# Fitting a helical minibinder to a phenylalanyl-tRNA synthetase subunit

The target is the alpha subunit of phenylalanyl-tRNA synthetase from Flavobacteriaceae, or possibly one domain of it: MKKDIEIPVSTGVYIAIAHEWNEDFLAREWNSYLINDNEFDIEMVLIVTKGYTDEVKTSTMRHGIGKVKARSFTKIEMIQEEVLKLNNEFYVTYFHNNKLFEKKFFIEKDSFFSKSLQSVPFLEEEGIILT

The starting binder is a 72-residue miniprotein: MSEKEKLEIILESLRKAYKVPMEKIIEFQEENEENGDDDYENDPEFKKLDRIIFALIRAILAVQRELAEMAQ

This is the structural model for those sequences.
């Protein structure tokens, strides 16, 4: 009986940062994505991003996404390499079945470029997956 | 009315209220993308909506937490 009402825990929602070719600039760039690997749509998706250290702070960005369909993805923003050297936070909220879910994803400063690239669901290019 | 039922009513009201500022934020961002302007974050109206939406997020999460704790 007690398990019928639980604190909502987000599953199947990931952040991916892919190393993609930009034809306009003829260079690779890092693009962030929200991945919905669930069999259901998520609604009213809101994503807050920020980069920082003890001494440096980027602007906090707010992305009102709306709906992300089951088994799909959406682009959040391009991230400059200088910013990826900082601490990076992605705060995600969404609704499913009239419940609000939240999850924070974190990249520790000076750690991003030492990670190994891997296949990212739904994307052609490789990247880093945050869970 | 039980405490659980009172909290469920509050939660439903908060969810309905949340939709309004969320739709407005999406509209702001869509309009600024069409104009190629990305400085809308400093718009006083956007800042107002942002404060409201995060106040509502915190309230919804708090009520959901209380309901989950009552089920233990």
């Amino acid at each position: 009986m007690k398990k019928d009402i639980e604190i909502p825990v987000s599953t199947g929602v990931y952040i991916a940062i892919a190393h993609e070719w930009n034809e306009d600039f003829l260079a690779r760039e890092w693009n962030s994505y929200l991945i919905n690997d669930n069999e259901f749509d998520i609604e009213m998706v809101l994503i807050v991003t920020k980069g920082y250290t003890d001494e440096v702070k980027t602007s906090t960005m707010r992305h009102g996404i709306g709906k992300v369909k089951a088994r799909s993805f959406t682009k959040i923003e391009m991230i400059q390499e200088e910013v990826l050297k900082l601490n990076n936070e992605f705060y995600v909220t969404y609704f499913h079945n009239n419940k609000l879910f939240e999850k924070k994803f974190f990249i520790e400063k000076d750690s991003f470029f030492s990670k190994s690239l891997q296949s990212v669901p739904f994307l052609e290019e490789e990247g880093i997956i945050l869970t | 009315m039980s405490e659980k039922e009172k909290l469920e009513i509050i939660l439903e009201s908060l969810r309905k209220a949340y939709k309004v500022p969320m739709e407005k934020i999406i509209e702001f961002q869509e309009e600024n993308e069409e104009n190629g302007d990305d400085d809308y974050e400093n718009d006083p109206e956007f800042k107002k909506l942002d404060r409201i939406i995060f106040a509502l997020i915190r309230a919804i999460l708090a009520v959901q937490r209380e309901l989950a704790e009552m089920a233990q």

The site on the target consists of strands carrying Leu46, Val48, Arg62, Gly64, Thr93, Phe95, Leu100 and Glu102, bordered by loop residues such as Met44, Ser59 and Asn98. The binder meets it with two helices and the loop between them.

All structures and outcomes here come from computation, not experiment. Each candidate carries one or more swaps in the binder and is compared with the parent, the best design up to that point.

## The two helices against the target's strands

Does combining K4P, F54Y and L61I damage the interface?

Yes, predicted binding suffers, and the parent stays. In helix 2, Phe54 lies against the target's Leu46, Val48 and Tyr91, whereas Tyr54 finds no lasting contact. Ile61 keeps leucine's partners, the target's Leu100 and Glu102. Binder position 4 has no stable contact either way, though proline can disturb a helix. Either lost packing or a less stable helix 1 could be responsible.

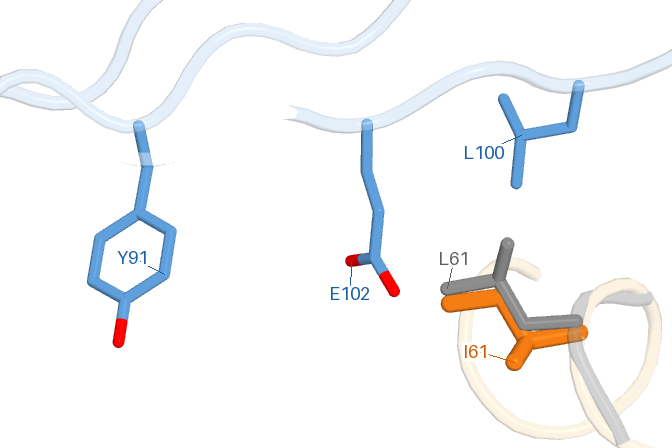
L61I is shown near the target's Tyr91, Leu100 and Glu102, with the old side chain gray, the new one orange and target residues blue. Dashes in these pictures mark polar contacts in a single prediction; only those that persist from model to model count as bonds in the text.

Do R15F, F54E and I57V leave the target bound more firmly than the parent does?

No, less firmly in the model, so they are dropped. Phe15, in helix 1, still touches the target's Phe95 and Asn98 but lacks arginine's hydrogen bond to the Asn98 backbone. Glu54 trades nonpolar contacts for a salt bridge with the target's Arg62. The shorter Val57 reaches the target's Leu100 but no longer Thr93. The blame cannot be assigned to any one swap.

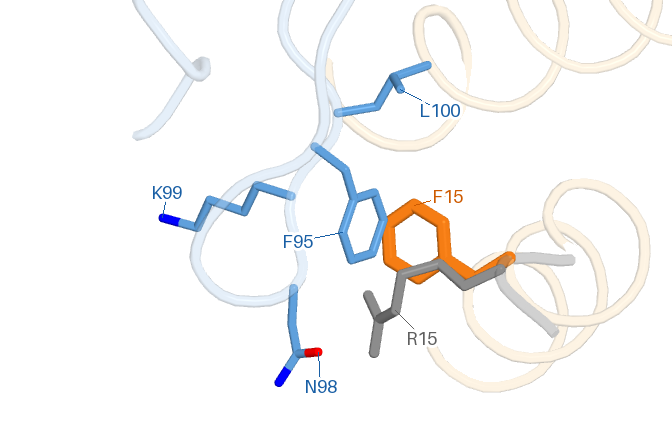
R15F is shown with the target's Phe95, Asn98, Lys99 and Leu100.

Does M22Y make the binder bind better?

Yes, predicted binding goes up, and this candidate becomes the parent. Met22, in helix 1, rests against the target's Met44, Leu46 and Gly64. Tyrosine keeps these, adds Val45, and hydrogen-bonds to the target backbone at Val45, Ile65 and Gly66. A ring with a polar tip seems to suit a spot where nonpolar side chains adjoin accessible backbone. The binder's Glu41 also gains a hydrogen bond to the target's Ser59.

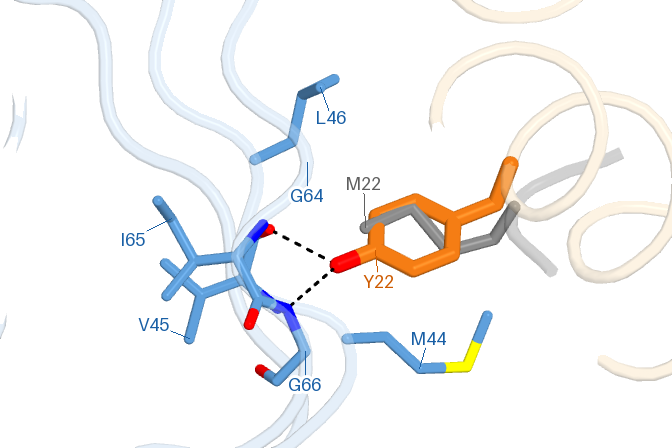
M22Y is shown among the target's Met44, Val45, Leu46, Gly64, Ile65 and Gly66.

Y22S with L61K and Q72M: keep or toss?

Toss; predicted binding worsens sharply. Ser22 only grazes the target's Met44, losing tyrosine's broad contact and backbone hydrogen bonds. Lys61 keeps its neighbors and adds a salt bridge to the target's Glu102, while the terminal Met72 settles more fully against the target's Ile5. These gains do not rescue the candidate. Emptying the space at position 22 is a plausible cause, though it is not isolated here.

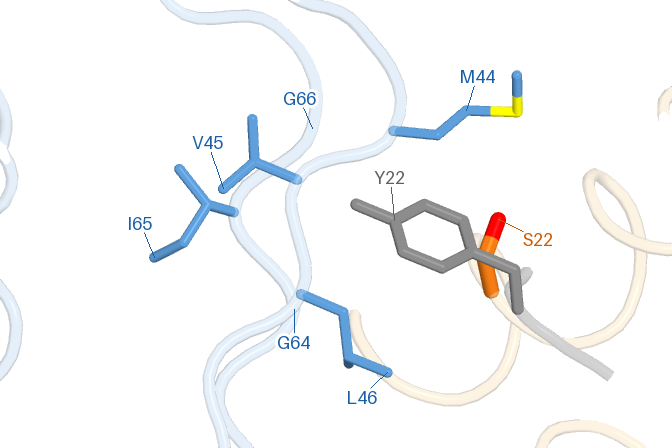
Y22S is shown with the target's Met44 to Leu46 and Gly64 to Gly66.

How does a candidate with R15Q, I26S and Q29T compare with the parent in affinity?

Its predicted affinity is a close match, so the parent stays. Gln15 preserves the hydrogen bond to the target's Asn98 backbone, and Ser26 still touches the target's Gly64. Thr29 rests against the target's Arg62 without glutamine's backbone hydrogen bonds. New contacts may compensate: the binder's Glu33 hydrogen-bonds to the target's His63, and its Asp38 and Tyr40 meet the target's Met61.

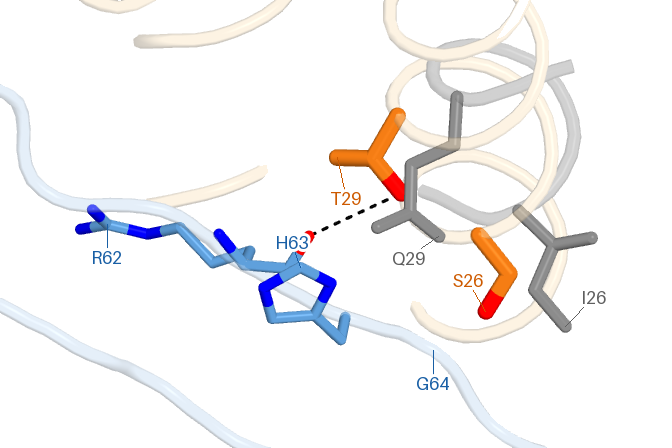
Q29T and I26S are shown beside the target's Arg62, His63 and Gly64.

Were the binder to carry R51D, how would it fare?

Likely on par with the parent, which is retained. Neither arginine nor aspartate at this helix 2 position holds a lasting contact with the target, which probably explains why reversing the charge matters so little.

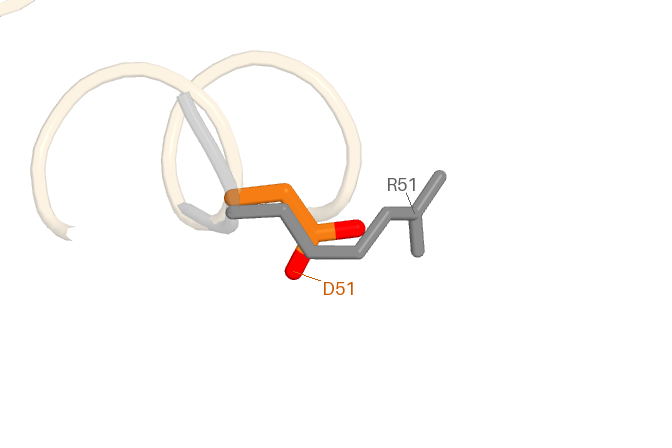
R51D is shown with no target residue close enough to be drawn.

Does Y22L harm the interface?

Yes, binding is expected to suffer, and Tyr22 stays. Leucine keeps the target's Met44 and Leu46 but loses Val45, Gly64 and the backbone hydrogen bonds. This single swap suggests that a nonpolar side chain alone does not match tyrosine, which offers both longer reach and a polar group.

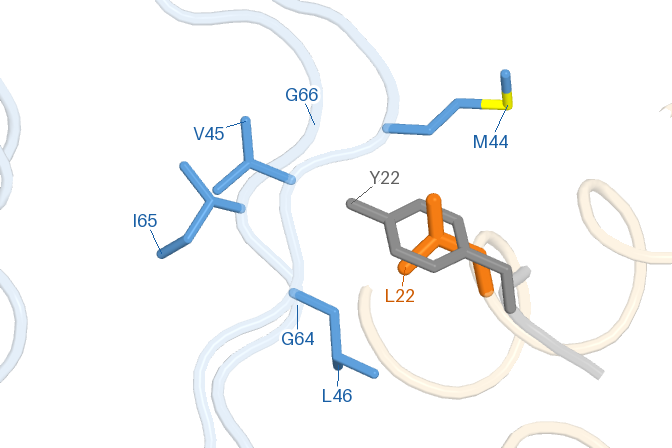
Y22L is shown with the target's Met44 to Leu46 and Gly64 to Gly66.

## The connecting loop and its flanking helices

Do Y18G, E41D and I53W give a firmer hold on the target?

No, the computed hold is far weaker, and the candidate is discarded. Tyr18, in helix 1, lies against the target's Met44 and Phe95, while glycine scarcely reaches Met44. In the loop, Asp41 keeps a hydrogen bond to the target's Thr60 backbone and exchanges Ser59 for a salt bridge with Arg62. Trp53 extends isoleucine's faint touch on the target's Leu46 into contact with Leu46 and Met44. Losing the ring at 18 may matter most, and glycine also tends to loosen helices, but crowding by tryptophan cannot be excluded.

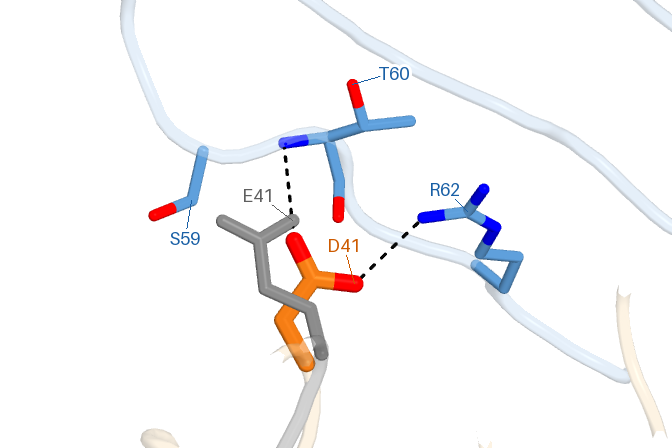
E41D is shown near the target's Ser59, Thr60 and Arg62.

Does R15Y improve binding?

No, it is predicted to bind worse, so Arg15 stays. Like arginine, tyrosine touches the target's Phe95 and Asn98 and hydrogen-bonds to the Asn98 backbone, so local contacts do not explain the decline. Farther away, the binder's Glu41 loses its bond to the target's Ser59, and its Ala68 leaves the target's Glu6, perhaps reflecting a small shift in pose.

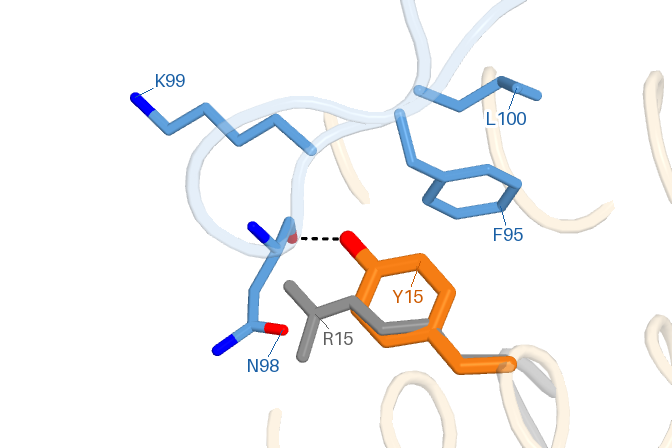
R15Y is shown with the target's Phe95, Asn98, Lys99 and Leu100.

Y22H with D50S and F54W: keep or toss?

Either; predicted binding is about unchanged, and the parent carries on. His22 retains the target's Met44, Val45 and Leu46 without tyrosine's backbone bonds. Ser50 touches the target's Arg62 but gives up aspartate's salt bridge, and Trp54 keeps only Tyr91 of phenylalanine's target partners. Meanwhile, the binder's Glu41 forms a salt bridge and a backbone hydrogen bond with Arg62, which may offset those losses.

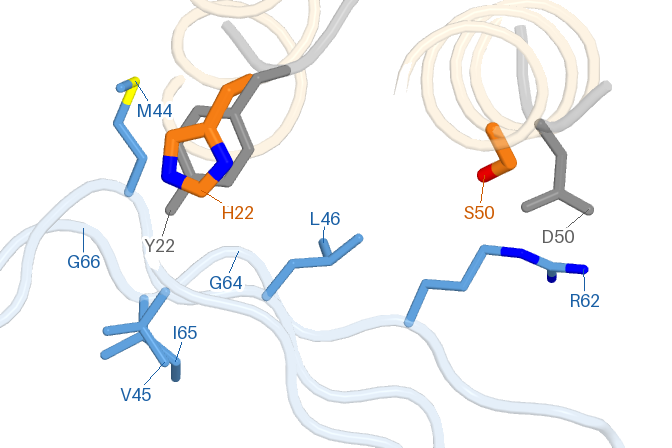
Y22H and D50S are shown with the target's Met44 to Leu46, Arg62 and Gly64 to Gly66.

How does the affinity of a candidate with E41L, I60A and L61V compare with the parent's?

It falls short in the prediction and is set aside. Leu41 touches the target's Met61 but loses glutamate's hydrogen bonds to Ser59 and the Thr60 backbone. In helix 2, Ala60 still meets the target's Leu100, while Val61 only brushes Leu100 and Glu102. A lost polar anchor and thinner nonpolar packing could both contribute.

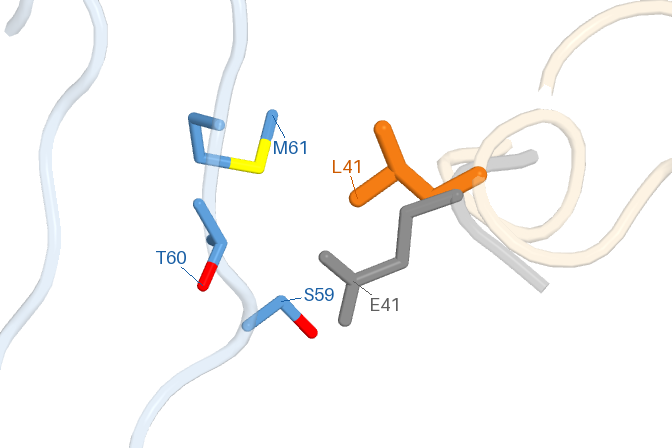
E41L is shown beside the target's Ser59, Thr60 and Met61.

Were the binder to carry E41N, D50F and F54E, how would it fare?

Likely better than the parent, and this candidate takes its place. Asn41 leaves the target's Ser59 and Thr60 to lie against Met61 and Arg62, hydrogen-bonding to the Arg62 backbone. Phe50 replaces a salt bridge with contact against the target's Val48 and Arg62; an aromatic ring can suit both valine and arginine's flat, charged end. Glu54 hardly reaches Val48, so the ring at 50 may take over part of Phe54's role.

The binder's Ile53 now rests on the target's Leu46, while Tyr22's contacts narrow to the target's Met44 and Leu46. F54E also appeared in an earlier candidate that fared worse, so the credit belongs to the combination.

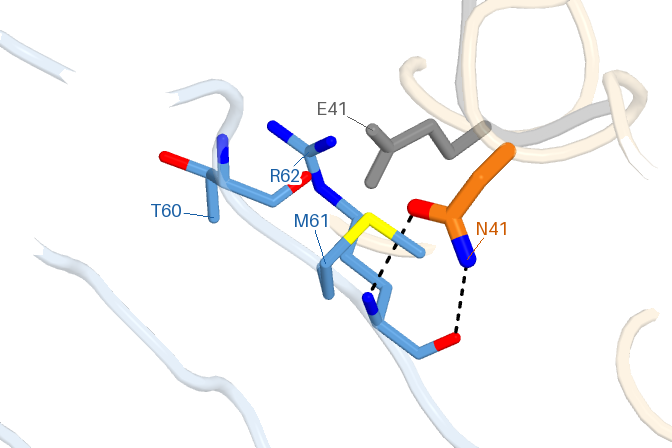
E41N is shown near the target's Thr60, Met61 and Arg62, with the old binder laid onto the new pose.

## Around the target's Arg62, Gly64 and Asn98

Do I26M, K47Q and F50A damage the interface?

Yes, modelled binding suffers, and the parent stands. Met26 extends from the target's Gly64 to Ile65 and Gly66, and Gln47 loses lysine's marginal contact with the target's Arg62. Ala50 still touches Arg62 but cannot reach Val48. The binder's Asn41 and Ile53 also lose packing against the target's Arg62 and Leu46, respectively, suggesting that the ring at 50 supports its neighbors.

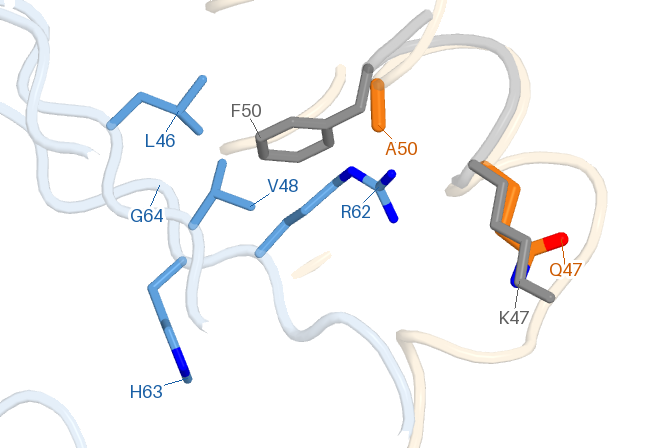
F50A and K47Q are shown with the target's Leu46, Val48, Arg62, His63 and Gly64.

Does R15I leave the target bound more firmly?

No, about as firmly by the prediction, so Arg15 is kept. Isoleucine gives up the hydrogen bond to the target's Asn98 backbone but touches both Asn98 and Phe95. The binder's Tyr18 and Tyr22 gain bonds to the target backbone at Met44 and Gly66, respectively. Neither the charge nor the hydrogen bond at position 15 appears essential.

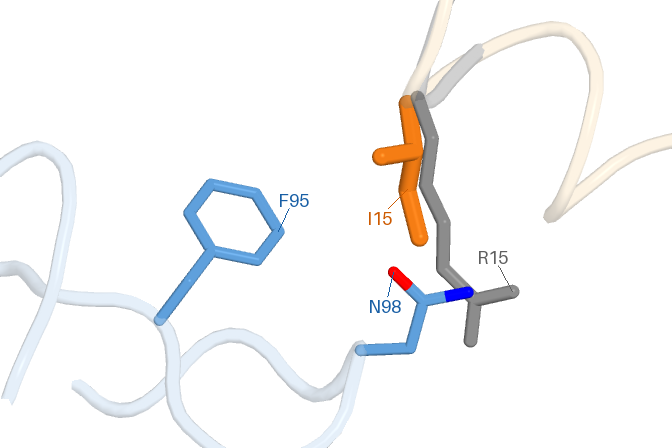
R15I is shown beside the target's Phe95 and Asn98.

Do Y22M, F50N and E54M make the binder bind better?

No, computed binding is worse, and none is carried forward. Met22 keeps the target's Met44 and Leu46 and adds Gly64, and Met54 reaches the target's Tyr91. Asn50 hydrogen-bonds to the target's Arg62 but loses Val48. The candidate removes two rings, including the tyrosine already favored over methionine, so both losses may count.

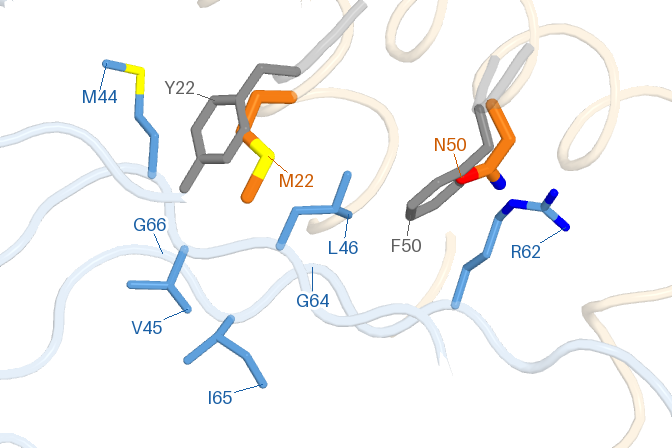
Y22M and F50N are shown with the target's Met44 to Leu46, Arg62 and Gly64 to Gly66.

Y22F with I25N and F50Q: keep or toss?

Toss; predicted binding worsens. Phe22 spreads beyond the target's Met44 and Leu46 to Val45, Gly64 and Gly66, though it has no hydroxyl. Asn25, like isoleucine, only skims the target's Gly64. Gln50 hydrogen-bonds to the target's Arg62 but leaves Val48, and the binder's Ile53 loses the target's Leu46. Again, a polar bond at 50 may be a poor trade for the ring, though the other swaps could contribute.

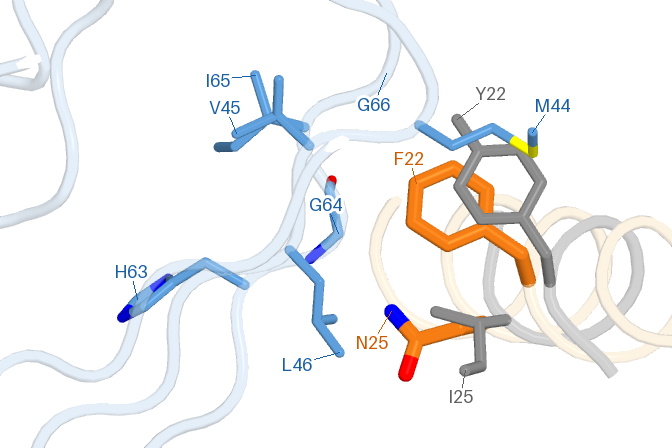
Y22F and I25N are shown with the target's Met44 to Leu46 and His63 to Gly66.

How does I25T compare with the parent in affinity?

Its expected affinity falls short, so Ile25 remains. Isoleucine makes only slight contact with the target's Gly64, and threonine makes none that lasts, which seems too little to explain the result. However, the binder's Phe50 and Ile53 lose the target's Val48 and Leu46, even as Tyr22 regains Val45. Ile25 may help position the helices, an indirect role.

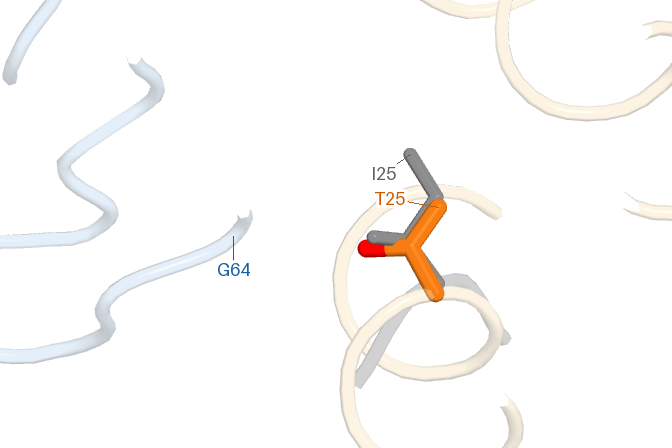
I25T is shown near the target's Gly64.

## What this target wants from a binder

The best design carries M22Y, E41N, D50F and F54E: MSEKEKLEIILESLRKAYKVPYEKIIEFQEENEENGDDDYNNDPEFKKLFRIIEALIRAILAVQRELAEMAQ

It is predicted to bind far better than the starting design, and its interface is modelled with confidence.

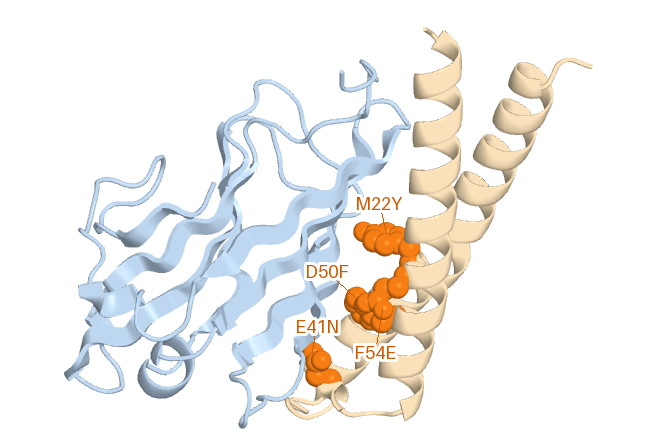
The whole final complex is shown with the target pale blue, the binder pale orange and side chains that differ from the start as orange spheres.

In helix 1, the predictions favor tyrosine at 22, against the target's Met44 and Leu46, where single swaps place it above methionine and leucine. They also favor isoleucine over threonine at 25 and, less certainly, keeping Tyr18 against the target's Met44 and Phe95. Position 15 accepts arginine or isoleucine, and position 51 in helix 2 tolerates either charge.

Around the target's Arg62, they favor a polar Asn41 that bonds to the backbone, together with an aromatic Phe50 that also covers Val48. Glu54 accompanies this pair without evidence of a benefit of its own. Farther along helix 2, the binder's nonpolar Ile57, Ile60 and Leu61 cover the target's Leu100, while Gln64 bonds to that residue's backbone and Arg58 pairs with the target's Glu102.

The predictions argue against tyrosine at binder position 15. From combined swaps, they also caution against tiny residues at 18 and 22, shortening the side chains around the target's Leu100, and replacing Phe50 with alanine or an amide. An added salt bridge or hydrogen bond is no assurance of better predicted binding when packing is lost along with it.